The target is a bacterial YchJ-like middle NTF2-like domain-containing protein.

Target sequence: MKSFANKPCPCGSNRKYKKCCMLLHKGKSANSALELMKSRYSAYATKNYRYILKTEHPSKQICEDEIKAFCEYRFKKLEILDCVQNDQEAFVEFKAYIDDFILHERSRFVKEDGVWYYIDGIIFD

Starting nanobody, numbered sequentially along the chain: EVQLVESGGGLVQPGGSLTLSCAASGSISRFFSMAWYRQAPGKKRELVAGILLRGKTYYMDSVKGRFTISRDNAKNSVYLQMNSLRAEDTAVYYCAASKRPYSSEDYWGQGTLVTVSS

Predicted starting complex, target first:
């Protein structure tokens, strides 16, 4: 975990992890769905499965072991394609370059009691 | 539309072994995850084992060391090898697949019954 602190943030911001997504992983609230999405990508890349669990919408039933398994991939690059947000709902479309494959998703986020959560998404070919 | 078809269920004695197969109508390389679930009468459907892209696997605690999930991309099939079967493994077993690595399964098979009984 601390071995990532001085490295570039996985989210692609060109800031050090400790000055970027690590702040959110340590307790800072995301100010937007885009910031949340980038911080979740960084959490996968740094094997922080607890942050993924914390930021999933409470209505979701998710398997901790699956999240841990997904964290074992090598996360190489994040590319943001689109972001649309209103007061309560947002969509972020991205490509995540993982090992030898690309995850292209349009993710949906909802804001409840001032907090953004990931809720679902559509996967593209 | 992708179809998943399970096979290999049946009656087996405690301590026995059984292999379940799940054949897909299309390439399984398009799915981010494939998994086996089971549902005993009167119980909630529960995850048994899963396999992600490039072969990463995970298991529920009660089957670790007894069950092995694997896949054969050439046959578009996923397998569940079940060893040291117990009465509590009796259930209908379902194959499922998702384009996403972490939540609701997009596709489900019809199920295959496994009965572990003396």
């Amino acid at each position: 975990m601390k071995s990532f602190a001085n490295k570039p943030c996985p989210c692609g911001s060109n800031r050090k992890y400790k000055k970027c997504c690590m702040l959110l992983h340590k307790g800072k609230s995301a100010n937007s769905a885009l910031e949340l999405m980038k911080s979740r990508y960084s959490a996968y890349a740094t094997k922080n499965y607890r942050y993924i669990l914390k930021t999933e919408h409470p209505s979701k039933q998710i398997c901790e072991d699956e999240i841990k398994a997904f964290c074992e991939y090598r996360f190489k690059k994040l590319e943001i394609l689109d972001c649309v947000q209103n007061d309560q709902e947002a969509f972020v479309e991205f490509k995540a370059y993982i090992d030898d494959f690309i995850l292209h998703e349009r993710s949906r986020f909802v804001k409840e009691d001032g907090v953004w959560y990931y809720i679902d998404g559509i996967i593209f070919d | 539309e992708v179809q998943l078809v399970e096979s290999g269920g049946g009656l087996v004695q405690p301590g026995g072994s059984l292999t379940l197969s799940c054949a897909a109508s299309g390439s399984i390389s398009r799915f981010f995850s494939m998994a086996w679930y089971r549902q005993a009468p009167g119980k909630k459907r529960e995850l048994v084992a899963g396999i992600l892209l490039r072969g990463k696997t995970y298991y529920m605690d009660s089957v670790k060391g007894r069950f092995t999930i694997s896949r054969d991309n050439a046959k578009n099939s996923v397998y569940l090898q079940m060893n040291s079967l117990r009465a509590e493994d009796t259930a209908v077993y379902y194959c499922a697949a998702s384009k996403r690595p972490y939540s609701s399964e997009d596709y489900w098979g019809q199920g295959t019954l496994v009965t572990v009984s003396s």

Every structure and effect reported here comes from a computational prediction rather than a measurement.

## Trial 1: Y102E

Y102E is likely a large setback. In the starting design, the first baseline, this CDR3 tyrosine rests against target Y118 and hydrogen-bonds through its backbone to target E66. With glutamate, the nanobody cannot be placed reliably. Losing the ring and bringing a negative charge near E66 are both plausible causes, and the edit is dropped.

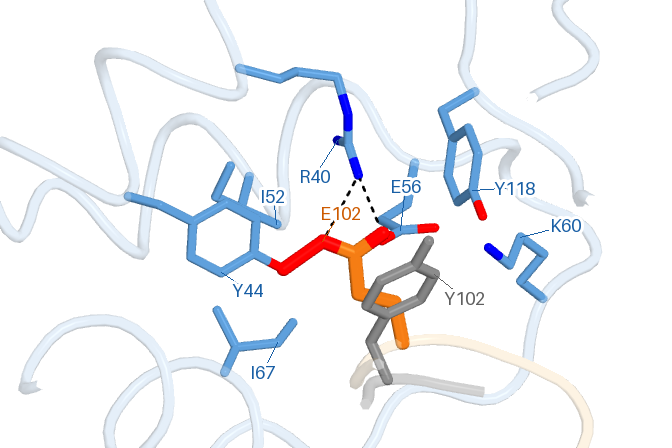
Y102E, with the old side chain in gray, the new one in orange and target residues, including E56, K60 and Y118, in blue. Dashes in these pictures mark polar contacts in a single prediction; only those that persist from model to model count as bonds in the text.

## Trial 2: S33P/S103T

Against the target, S33P/S103T makes for a much worse predicted binder. In the baseline, S33 of CDR1 only grazes target E66, and S103 of CDR3 has no stable partner. These contacts do not explain why the variant lacks a dependable binding mode, although proline may distort the backbone. Both serines stay.

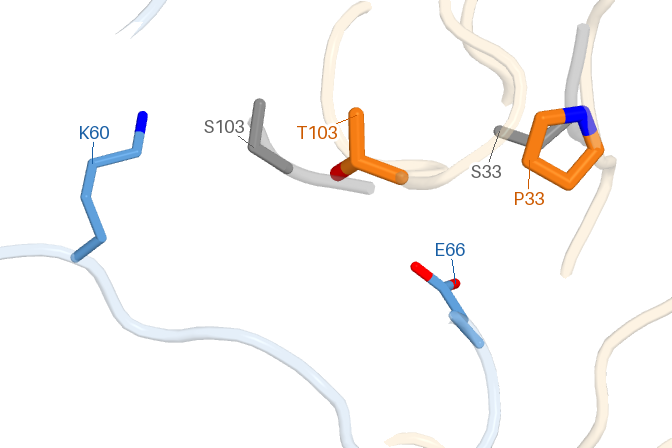
S33P/S103T beside target K60 and E66.

## Trial 3: F32N/P101K

If we introduce F32N/P101K, we can expect looser binding. Binder F32 lies against an aromatic patch formed by target F70, Y73 and F101, and binder P101 also meets F70. The variant has no trustworthy placement, perhaps because polar side chains cover this patch poorly. Neither edit is kept.

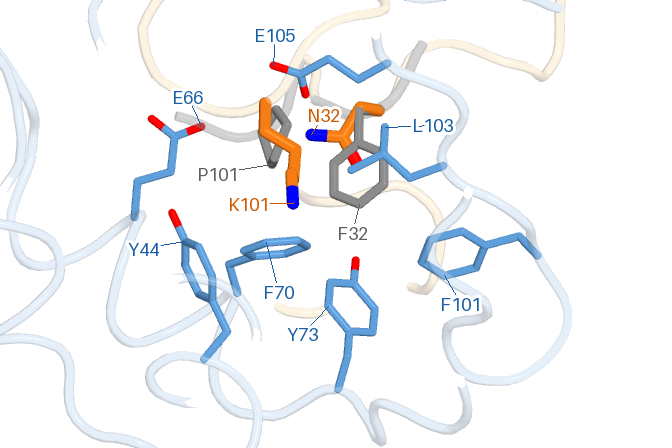
F32N/P101K laid onto the baseline pose, near target F70, Y73 and F101.

## Trial 4: L52I/K56R/P101A

Relative to the baseline, L52I/K56R/P101A is predicted to bind about the same. In CDR2, I52 retains leucine's contacts with target A69, F70 and Y73 and adds E66, while R56 gains a hydrogen bond to the backbone of target E72. Binder A101 trades contact with target F70 for a backbone hydrogen bond to Y118. The nanobody shifts, however, and its F32 leaves target Y73 and F101. Gains and losses appear to cancel, and the baseline stands.

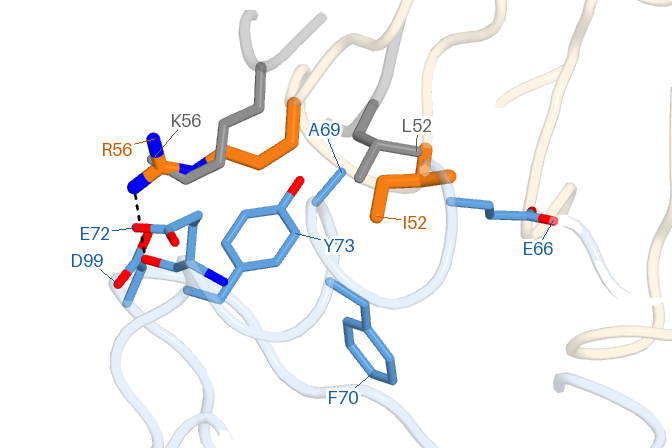
L52I and K56R with target A69, F70, E72 and Y73.

## Trial 5: L52R/K56L

With L52R/K56L, predicted binding deteriorates sharply. Binder L52 occupies a largely nonpolar surface on target A69, F70 and Y73, while binder K56 lies along target E72 and Y73. No credible complex emerges for the variant. It may suffer from burying a charge at 52, removing one beside acidic E72, or both, and it is discarded.

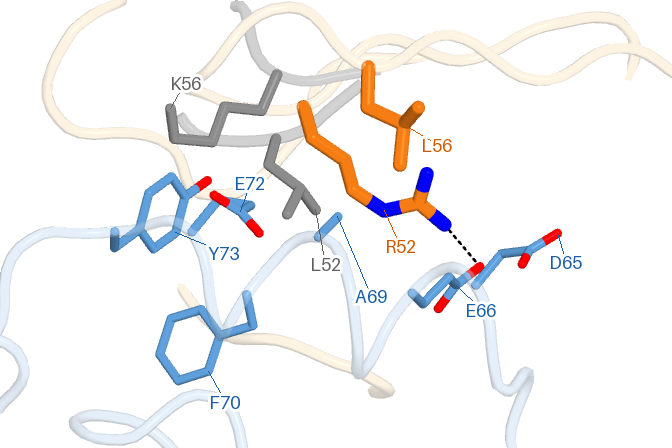
L52R/K56L near target A69, F70, E72 and Y73.

## Trial 6: R30K/P101S/Y102R

R30K/P101S/Y102R is likely an improvement. Binder R102 preserves tyrosine's contact with target Y118 and forms salt bridges with E56 and E66, despite the nearby positive charge of target K60. An acidic site would account for both this result and the setback with glutamate. Binder S101 exchanges proline's contact with target F70 for hydrogen bonds to target E105, Y118 and G121, and binder K30 settles against target D125. No edit can be credited alone, and all three enter the baseline.

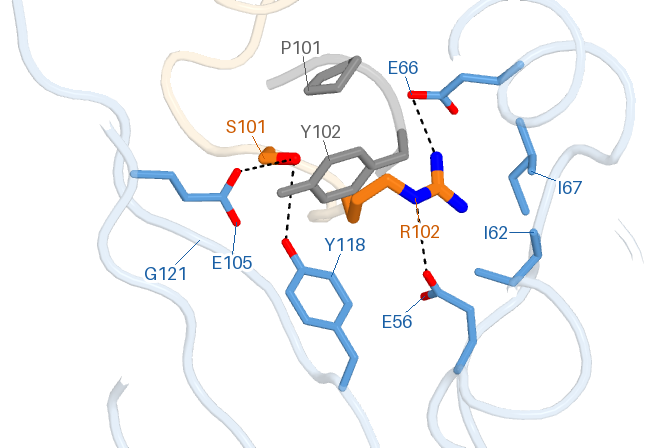
P101S and Y102R among target E56, E66, E105, Y118 and G121.

## Trial 7: R100G

R100G makes for a better predicted binder. Binder R100 has a salt bridge to target D120 and leans on G121 and I122, whereas glycine hardly reaches the surface. The nanobody repositions, bringing its F32 and S33 onto target E66 and its framework L47 onto target D65. Glycine's small size or flexibility may permit a fit worth more than the lost contacts. The edit is carried forward.

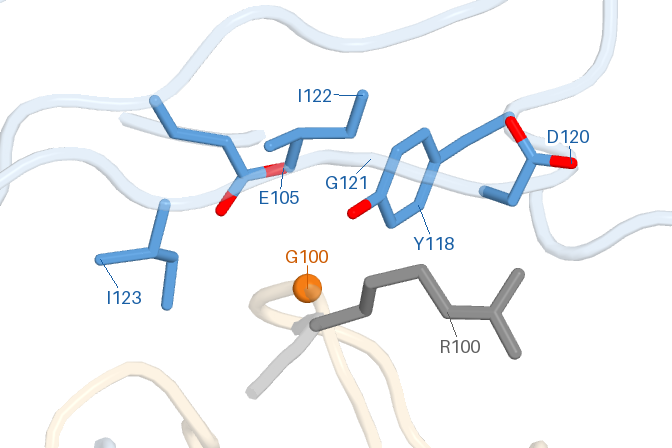
R100G beside target D120, G121, I122 and I123.

## Trial 8: D106P

On introducing D106P, we can expect much looser binding. Neither residue at this CDR3 position contacts the target consistently, so the effect is presumably indirect. Proline may constrain the loop: the nanobody moves, losing the salt bridge from its K56 to target E72 and the backbone hydrogen bond from its S101 to target E105. The baseline keeps D106.

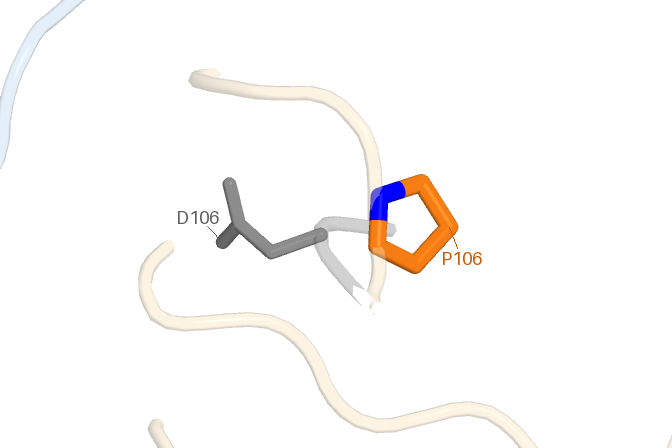
D106P, with the old binder laid onto the new pose and no target residue close enough to draw.

## Trial 9: K56R/S103H

Compared with the baseline, K56R/S103H is predicted to bind better. Binder S103 by now makes backbone hydrogen bonds to target E56 and C63 and touches I67. Histidine retains these, adds hydrogen bonds to target Y44 and E66, and reaches F70, so its polar ring seems suited to this partly aromatic, partly acidic site. Binder R56 keeps lysine's neighbours but lacks its salt bridge to target E72. Both edits are adopted.

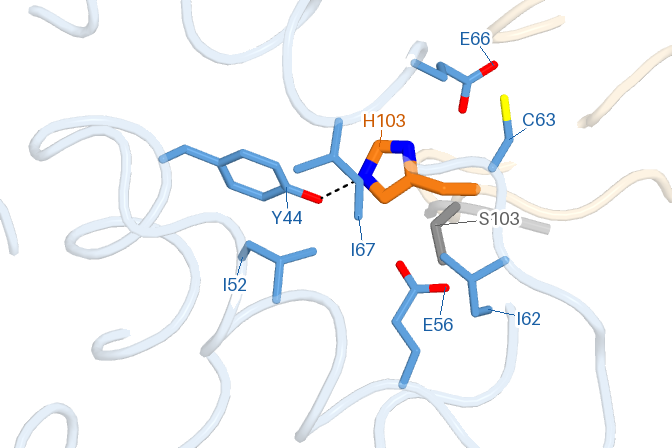
S103H among target Y44, E56, C63, E66 and I67.

## Trial 10: L52I/E105P

With L52I/E105P, modelled binding improves. Binder I52 touches the same target residues as leucine. The clearer change is in CDR3, where P105 removes a negative charge near target E66 and makes a backbone hydrogen bond to target K60, which also gains a salt bridge with binder D106. Relief of repulsion is a reasonable explanation, though the edit is not tested alone. Both join the baseline.

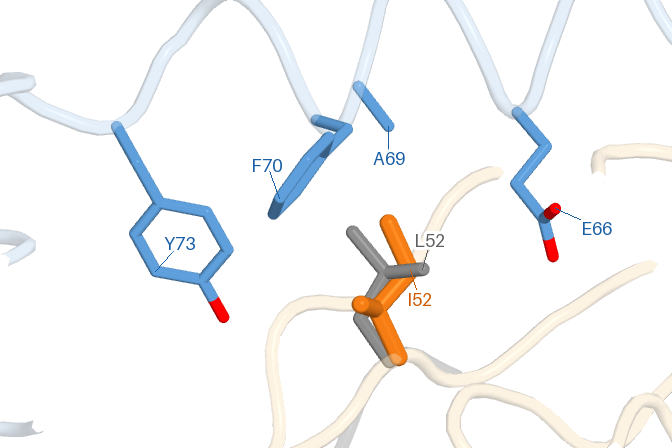
L52I against target E66, A69, F70 and Y73.

## Trial 11: L53W/R56N

L53W/R56N is likely a setback. Binder W53 extends beyond leucine's partners, target F101 and L103, to F70, I98 and I102. The shorter binder N56 gains hydrogen bonds but no longer lies along target A69 and E72, and the salt bridge between binder D106 and target K60 disappears. Wider contact at one position does not ensure a better interface, and the pair is dropped.

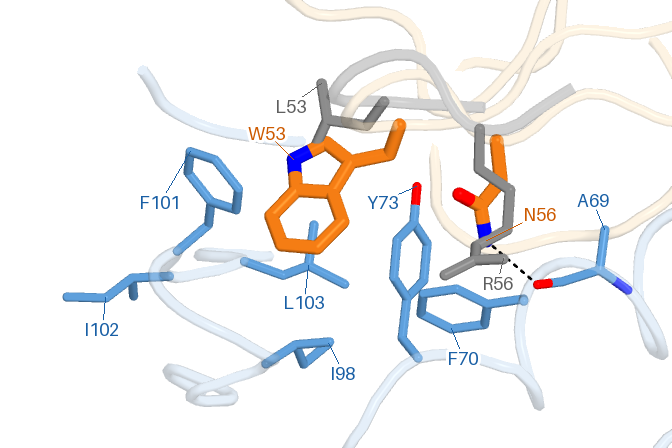
L53W/R56N with target A69, Y73, I98, F101 and L103.

## Trial 12: S33H/L53V/D106Q

S33H/L53V/D106Q makes for a worse predicted binder. Binder H33 touches target E66 and F70 but lacks serine's hydrogen bond to E66. Binder V53 falls short of target L103, and neutral Q106 gives up the salt bridge to target K60. As the nanobody shifts, its F32 also loses its packing. Any of these losses could contribute, and the baseline is unchanged.

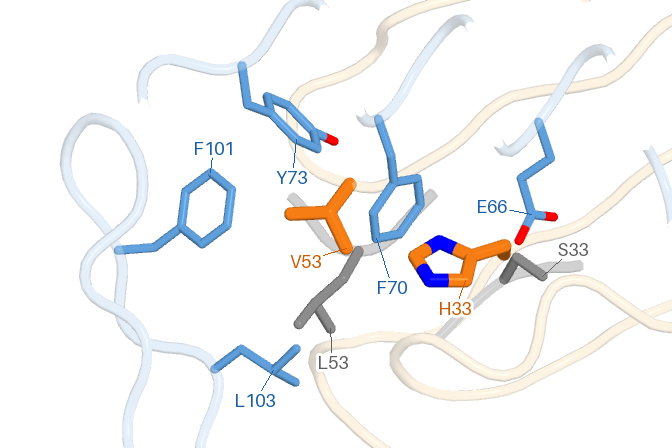
S33H and L53V near target E66, F70, F101 and L103.

## Trial 13: F32R/S33M/L53V

If we introduce F32R/S33M/L53V, the prediction is far looser binding. In the baseline, F32 contacts target E66, F70 and I123, S33 hydrogen-bonds to target E66, and L53 covers target F101 and L103. The variant cannot be positioned with confidence. A charge against nonpolar residues, a missing hydroxyl and a shorter side chain are all possible causes. None of the edits is retained.

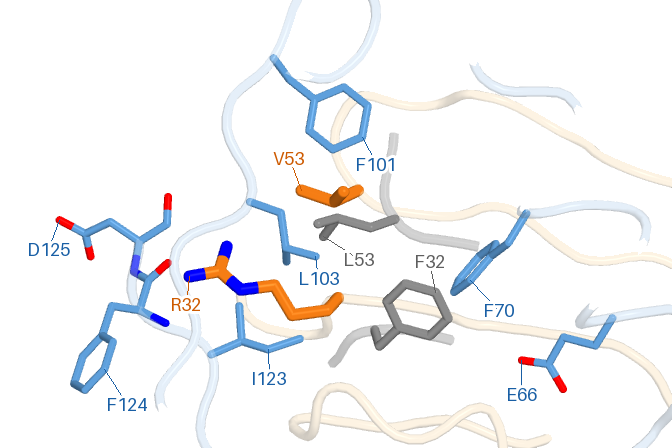
F32R and L53V with target F70, F101, L103 and I123.

## Trial 14: H103S

Relative to the baseline, H103S is predicted to bind worse. Serine keeps the backbone hydrogen bonds to target E56 and C63 and adds a side-chain bond to E56, but loses target Y44, E66 and F70. This reversal isolates binder position 103 and supports a contribution from the histidine ring in trial 9. H103 stays.

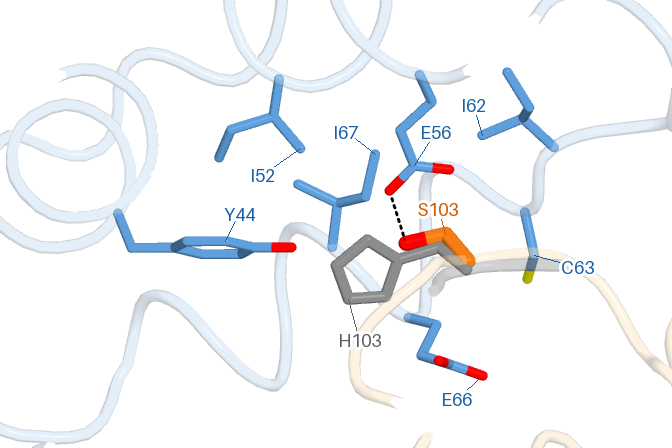
H103S among target Y44, E56, C63, E66 and I67.

## Trial 15: S33T/G100L

With S33T/G100L, computed binding deteriorates greatly. Binder T33 preserves the hydrogen bond to target E66. Binder L100 rests on target D120 and G121 but loses the backbone hydrogen bond that glycine now makes with G121, and contacts rearrange as far away as CDR2. Together with trial 7, this suggests that bulk at 100 is unfavorable, although threonine may share the blame. Both edits are set aside.

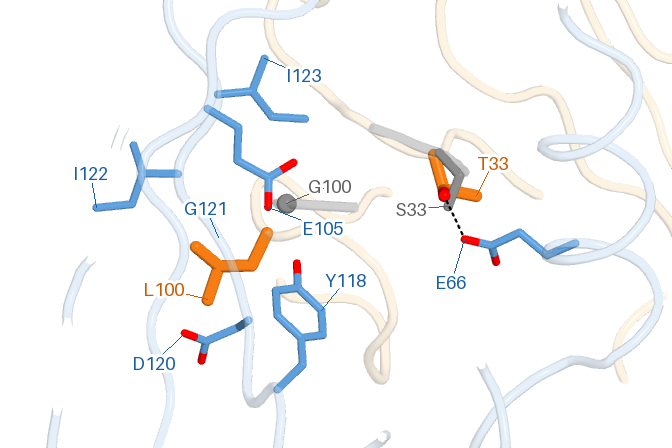
S33T/G100L near target E66, D120 and G121.

## Trial 16: F32N

F32N is likely a setback. Binder F32 spans target E66, F70 and I123, whereas asparagine merely brushes I123. The nanobody shifts, losing hydrogen bonds from its S33 to target E66 and from its L53 backbone to target Y73. The ring therefore seems to steady neighbouring contacts as well as supply its own, and F32 is kept.

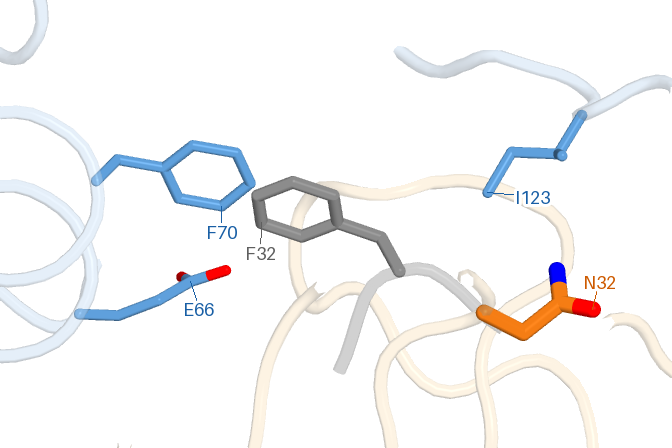
F32N with target E66, F70 and I123.

## What the target favors

The best design is the baseline established in trial 10. It carries R30K/L52I/K56R/R100G/P101S/Y102R/S103H/E105P and is predicted to bind far better than the start, with a confidently modelled interface.

Final sequence: EVQLVESGGGLVQPGGSLTLSCAASGSISKFFSMAWYRQAPGKKRELVAGIILRGRTYYMDSVKGRFTISRDNAKNSVYLQMNSLRAEDTAVYYCAASKGSRHSPDYWGQGTLVTVSS

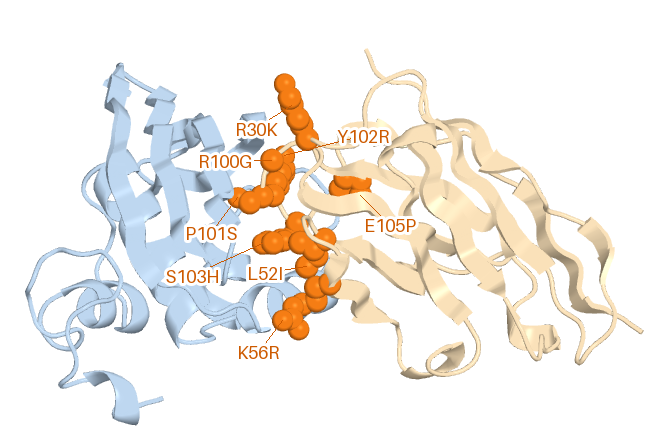
The final complex, with the target in pale blue, the binder in pale orange and side chains that differ from the start as orange spheres.

The predictions favor a CDR3 that complements the target's acidic and aromatic surface. Glycine at 100 pairs with the backbone of target G121, and a small polar residue at 101 hydrogen-bonds to target E105. Arginine at 102 engages target E56 and Y118, while histidine at 103 links target Y44 and E66. Binder P105 and D106 hold target K60. Of these choices, only G100 and H103 are supported by single edits.

Elsewhere, the predictions favor hydrophobic cover for target F70, Y73, F101, L103 and I123, supplied by an aromatic ring at binder position 32 and medium-sized aliphatic side chains at 52 and 53. A long basic residue at 56 lies along target E72 and Y73, and the hydroxyls of binder S33 and Y58 hydrogen-bond to target E66.

Single edits argue against glutamate at binder position 102, asparagine at 32, a return to serine at 103 or arginine at 100, and proline at 106. Combined edits suggest, less certainly, avoiding charge at 32 or 52, proline or large residues at 33, leucine at 100, tryptophan or valine at 53, and neutral residues at 56.